Researcher: The starting design is a nanobody against an MpsC domain-containing protein from Candidatus Epulonipiscium sp., part of a Na+-translocating membrane potential-generating system.

Target: MKQNKEKLSKIIDEILTYLFSIGATDISVRVQEKEKEFIVHIQSDFALGHEKKIKQMSKFLNVPRQRDMEEYYWNLTGTSHVGKELFVVGIMIDRVEISTEGQQLEIYLYRQK

Nanobody: QVQLQESGGGLVQAGGSLRLSCAGSGRSEEILMMAWFRQAPGKEREFVSSILVHVPLEVYRDSVKGRFTIARDNAANAVYLQMNSLKPEDTAVYYCAATQLGERYYYWGQGTQVTVSS

Modelled complex:
């Protein structure tokens, strides 16, 4: 429960870094704190030719949350901002939903407190 | 479904070394991470080390850092844990674990006993 907001901020930062790497120019982020979970809703554009990177994002974010490893990973620095950081994000979230339409991307991230 | 089999456990004197192996079979998707956990009698299972498939990033619990080394053999679909300078506190059943692409759970091996005598 402690550090939940700090970890959430790190998760969002890593997602934004990835979105910039695929050419995002217009990103919105909405964070909702519910009684038992946080919900992060992200909407973004992306540049043509990055459809494979969207698939890669989905792959790396769709792993089980790993609470016992989370404490060792969430302070990590000095790694690449492409693909690699998203696996670290993935083990820190309970569920992700990603969809695209044209050059628009929508992400929902769920993290239980 | 991934099936994991650990080997290399045994009895060793303090200060000695062991090398654990974990072989995977039966997978249908890409493995994203392989890890070692351990559980001593009467204690909760704890993280020991992990290695990510797509990034040369190895992570260790603080108490084993510098003594244990994790490595992956991609050709053999296996992971190894080299354990040096073993201490009685390292006595536990060691479990191999893996995650696959598109999965929301770990696959677990059955464990291998490591006993370090003083």

How does it sit?

Modeller: Numbering each chain sequentially, CDR1 and CDR2 cover target F60, Y73 and F87, the framework rests on target M69 and Y72, and CDR3 runs along target K59 to Q66. All structures and outcomes here are computed, not measured.

Researcher: With the starting design as the baseline, what does the CDR3 mutation Y106H do?

Modeller: The tyrosine lies against target Q66 and M69. This variant scores below the baseline. It has no reliable pose, so contacts cannot explain the drop.

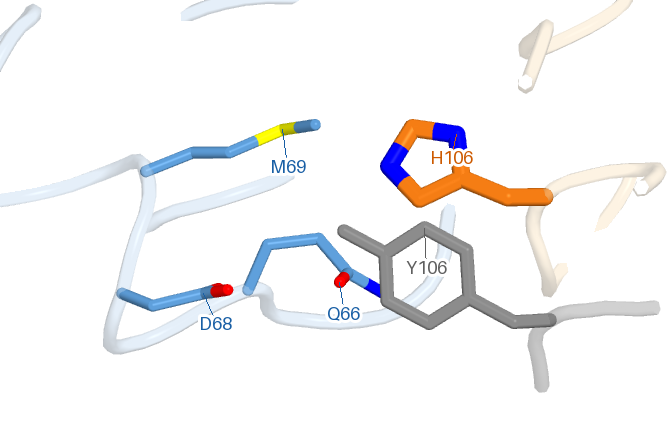
Y106H near target Q66, D68 and M69, with the old side chain gray, the new one orange and target residues blue. Throughout, dashed lines are the polar contacts of just the one model drawn; the text counts only contacts that most of the models share.

Researcher: And Y106R, replacing that same tyrosine?

Modeller: It scores above the baseline and is carried forward. Arginine packs against target Q66, hydrogen-bonds to it and forms a salt bridge with target D68. A long, positive side chain probably suits this polar, acidic edge. Binder T99 also gains a hydrogen bond to Q66.

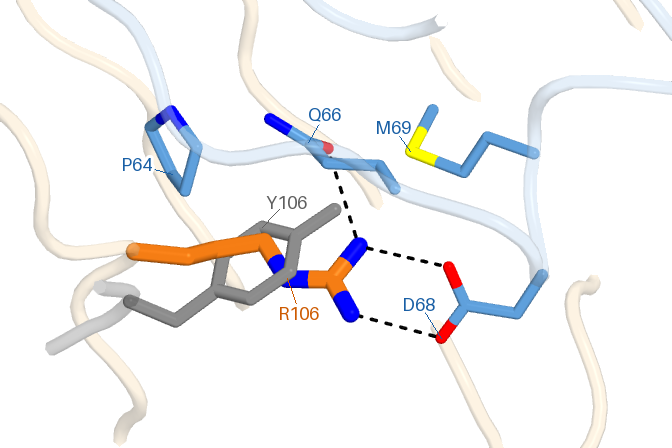
Y106R with target P64, Q66, D68 and M69.

Researcher: What about Q100L with L101E, both in CDR3?

Modeller: Q100 only grazes target V63, while L101 packs against target K59 and F60. The pair scores about level with the baseline and is not kept. L100 remains peripheral, and E101 keeps K59 but loses F60. No salt bridge appears, despite the opposite charges.

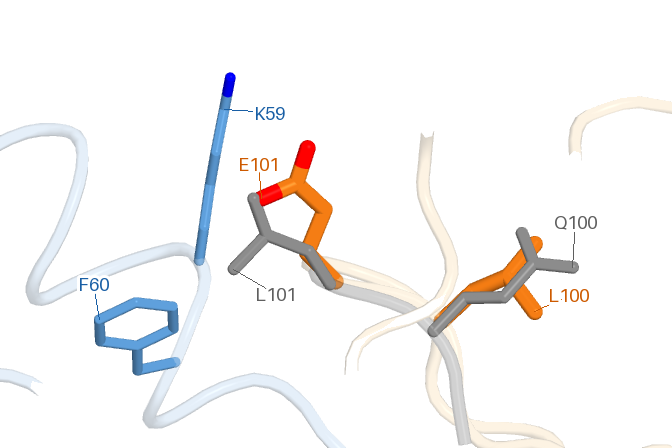
Q100L and L101E with target K59 and F60.

Researcher: How does L52I with T99F fare?

Modeller: L52, in CDR2, contacts target Y73 and F87. T99 sits against target V63 and F87 and bonds to Q66. The result falls far below the baseline. I52 hardly reaches the target, and F99 lies on Q66 and M69 instead, without the hydrogen bond. Either mutation could be responsible.

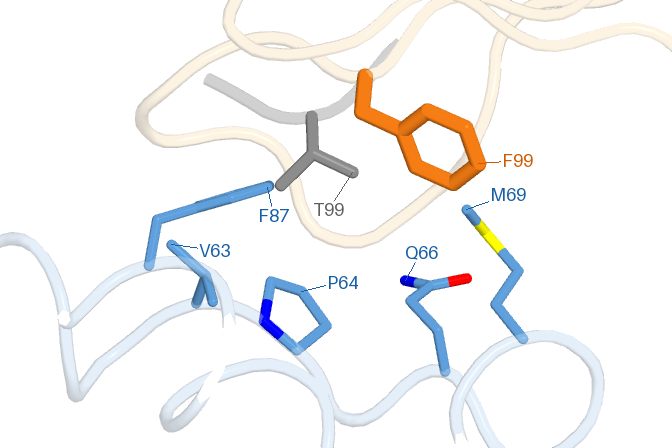
T99F with target V63, P64, Q66, M69 and F87.

Researcher: And I51W with T99Y?

Modeller: I51, in CDR2, just brushes target Y73, and T99 holds V63, F87 and Q66 as before. This variant scores far below the baseline. W51 makes no lasting contact, and Y99 settles where the phenylalanine did. Position 99 may need a small polar residue, though neither variant isolates it.

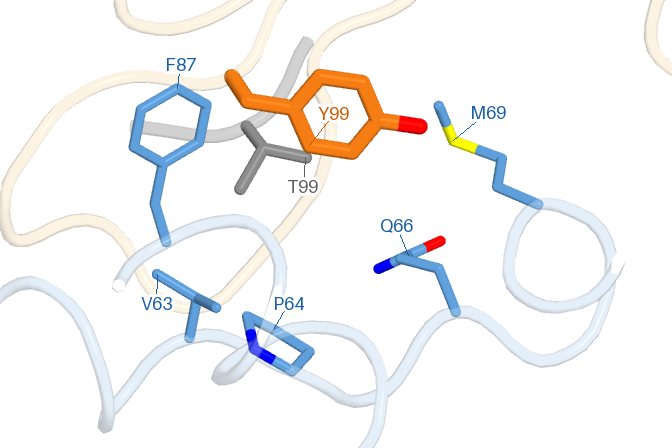
T99Y with target V63, P64, Q66, M69 and F87.

Researcher: What happens with L52Y alone?

Modeller: It replaces the leucine touching target Y73 and F87, and lands far below the baseline. No dependable pose emerges. Since isoleucine also lost that packing, leucine's particular shape may matter beside these rings.

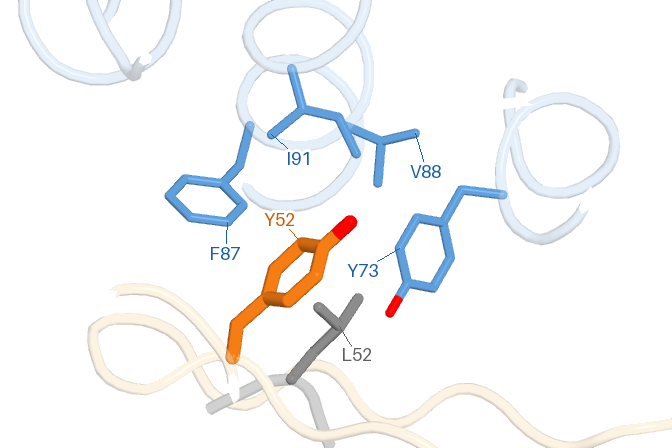
L52Y with target Y73, F87, V88 and I91.

Researcher: What about L32Y in CDR1 with V55L in CDR2?

Modeller: L32 packs against target F60 and F87, while V55 now scarcely touches target S80. Together they score above the baseline, and both are kept. Y32 retains the two rings and adds a hydrogen bond to the target K84 backbone. The longer L55 reaches target H81 and K84. Binder E30 also gains a salt bridge with target K59. Both mutations plausibly help, but their shares are unknown.

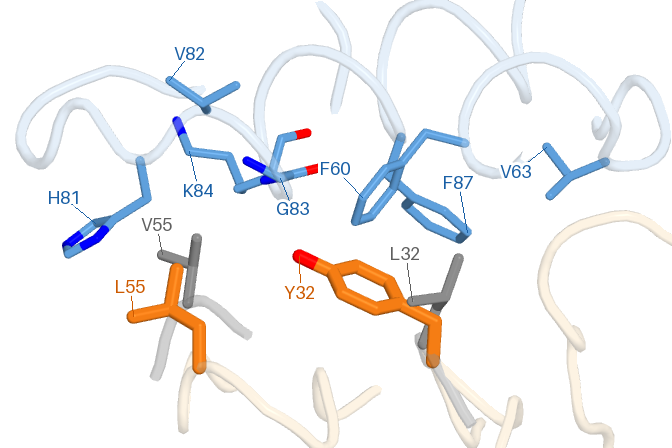
L32Y and V55L with target F60, V63, H81, V82, G83, K84 and F87.

Researcher: On that baseline, what does L101E do by itself?

Modeller: L101 still rests on target K59 and F60. The variant scores far below the baseline. Glutamate barely reaches K59, the pose shifts, and binder E30 and Y32 lose K59 and F60, respectively. Leucine probably suits this hydrophobic surface better, though the earlier level result with Q100L suggests the cost depends on context.

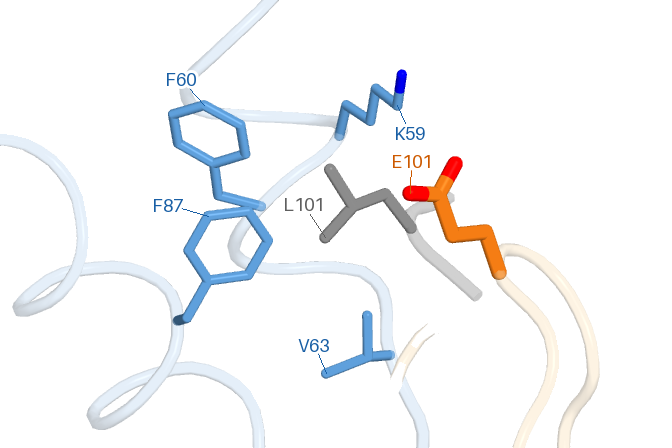
L101E with target K59, F60, V63 and F87.

Researcher: And M33N, in CDR1?

Modeller: The methionine spans target M69 and F87. Replacing it puts the design far below the baseline. Asparagine only skims M69, and CDR3 loses hydrogen bonds to target N62 and Q66. It is likely too short and polar for this greasy patch.

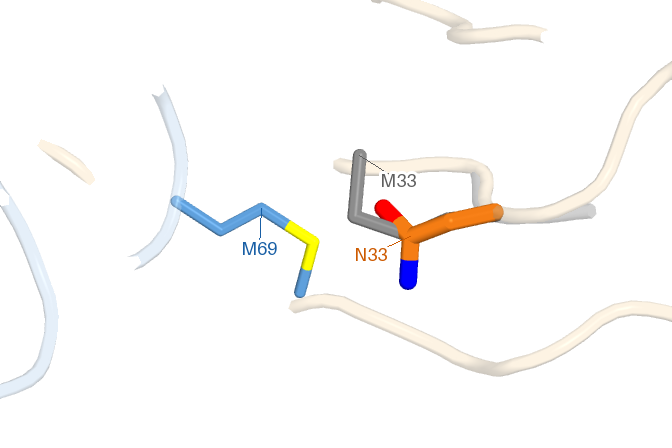
M33N near target M69, with the old binder laid onto the new pose.

Researcher: What if Y32L accompanies L101E?

Modeller: Y32 contacts target F60, F87 and the K84 backbone, and L101 contacts K59 and F60. This combination scores below the baseline. L32 keeps the rings but loses the hydrogen bond, and E101 holds only K59. The drop is smaller than with L101E alone, so glutamate may be better tolerated alongside leucine at 32.

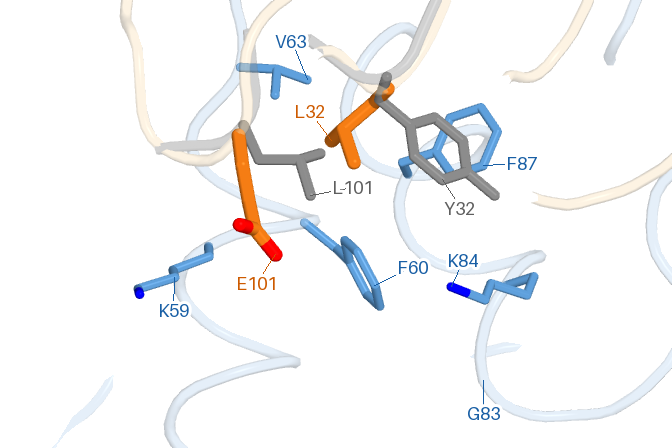
Y32L and L101E with target K59, F60, V63, G83, K84 and F87.

Researcher: How about H54R in CDR2 with G102N in CDR3?

Modeller: H54 has no stable contact in this baseline, while G102 makes backbone-to-backbone hydrogen bonds with target K59 and N62. The pair comes out far below the baseline. In a shifted pose, R54 reaches target F87, but N102 loses its hold and binder Y32 slides from F60 and F87 to V63 and P64. The lost backbone bonds are a plausible cause.

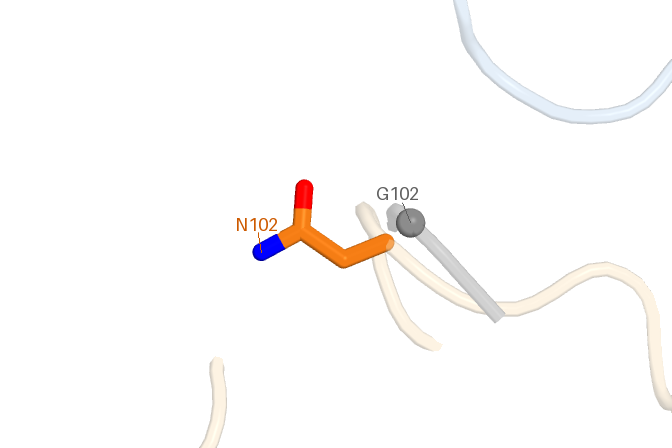
G102N with the old binder laid onto the new pose, and no target residue close enough to draw.

Researcher: And G102N alone, at the glycine bonded to target K59 and N62?

Modeller: It too scores far below the baseline, so this mutation is enough for a large drop. Both backbone bonds disappear, the pose shifts and binder Y32 again moves toward target V63 and P64.

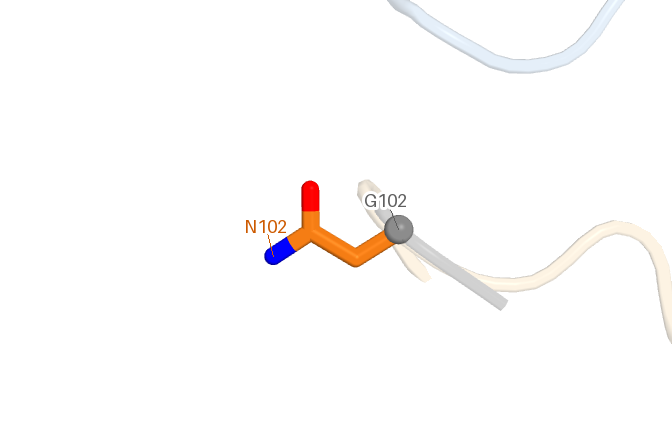
G102N alone, with the old binder laid onto the new pose and no target residue within drawing range.

Researcher: What does G102S do at that same backbone contact?

Modeller: The score is again far below the baseline. Serine makes no steady contact, and binder Y32 leaves target F60. Glycine probably allows a close approach or backbone shape that even a small side chain prevents.

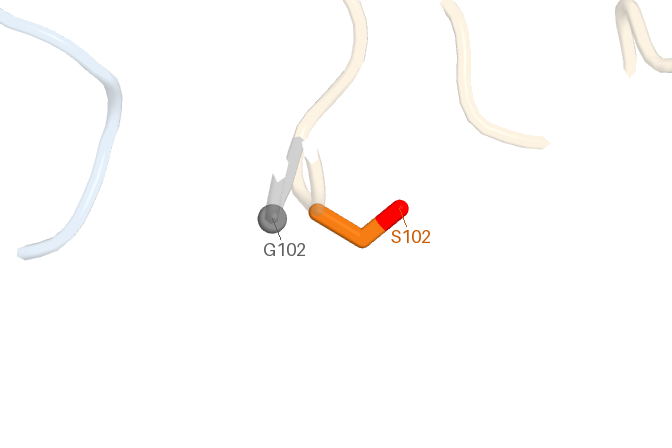
G102S with the old binder laid onto the new pose, and no target residue near enough to show.

Researcher: And M33N together with G102N?

Modeller: These replace the methionine on target M69 and F87 and the glycine bonded to K59 and N62. The variant falls far below the baseline, as each did separately. Its pose is too uncertain to read contacts from.

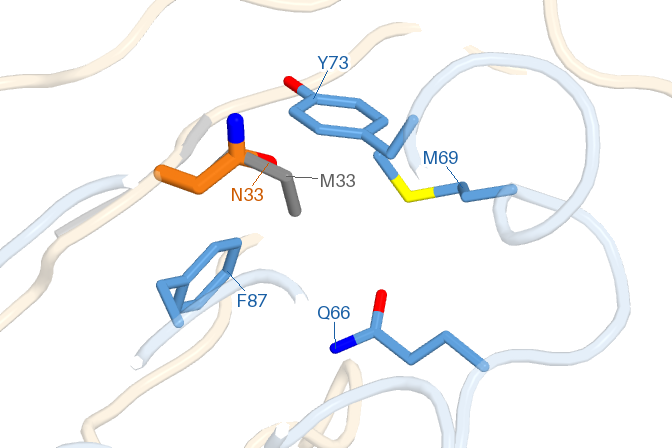
M33N with target Q66, M69, Y73 and F87, the variant laid onto the earlier design's pose.

Researcher: What about H54R with R106M?

Modeller: H54 lacks a steady partner, while R106 engages target Q66 and D68. This pair scores below the baseline. R54 finds no partner either, and M106 keeps the Q66 packing without the hydrogen bond or salt bridge. Losing those is the likelier cause, although R106M is not isolated.

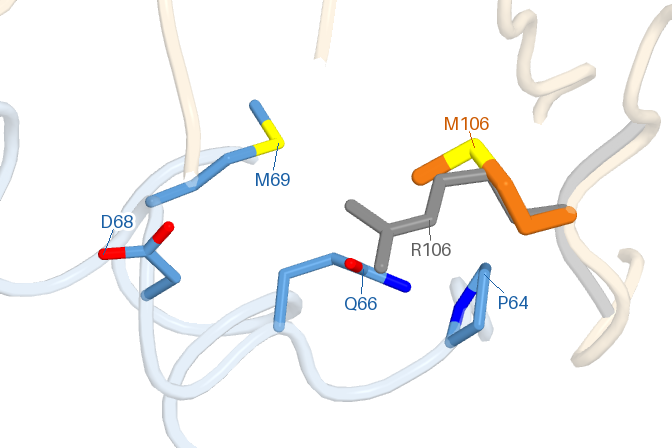
R106M with target P64, Q66, D68 and M69.

Researcher: And Y32I?

Modeller: The tyrosine packs against target F60 and F87 and bonds to the K84 backbone. With isoleucine, the design scores below the baseline. Both ring contacts survive, but the hydrogen bond goes, as does binder E30's salt bridge. Tyrosine's reach and hydroxyl seem to add something beyond hydrophobic packing.

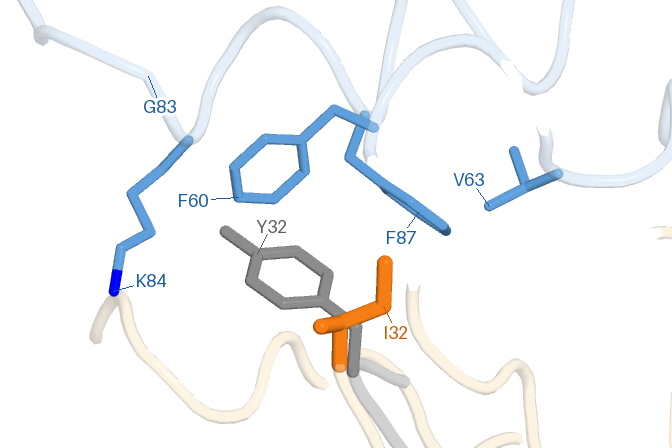
Y32I with target F60, V63, G83, K84 and F87.

Researcher: Which design is best overall?

Modeller: The one carrying L32Y, V55L and Y106R. It scores far above the start, with a confidently predicted interface.

Final design: QVQLQESGGGLVQAGGSLRLSCAGSGRSEEIYMMAWFRQAPGKEREFVSSILVHLPLEVYRDSVKGRFTIARDNAANAVYLQMNSLKPEDTAVYYCAATQLGERYRYWGQGTQVTVSS

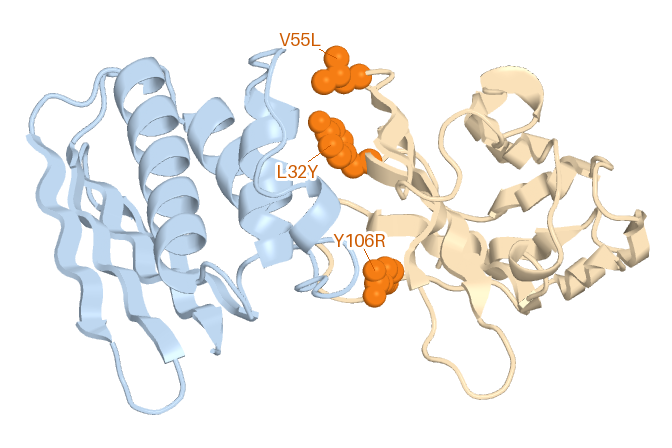
The final complex, with the target pale blue, the binder pale orange and side chains that differ from the start as orange spheres.

Researcher: So what does this target want from a binder?

Modeller: The predictions favor hydrophobic cover for target F60, M69, Y73 and F87, supplied by binder Y32, M33, L52 and L101, with the framework against M69 and Y72. Polar contacts surround that core: tyrosine at 32 bonds to the target K84 backbone, glycine at 102 pairs with the K59 and N62 backbone, and arginine at 106 meets Q66 and D68. Leucine at 55 and threonine at 99 also look suitable, though they change only in paired mutations.

The predictions argue against replacing G102, putting asparagine at 33 or tyrosine at 52, and giving up the positive charge at 106. Glutamate at 101 is costly once Y32 and L55 are present, and aromatic rings at 99 are probably best avoided.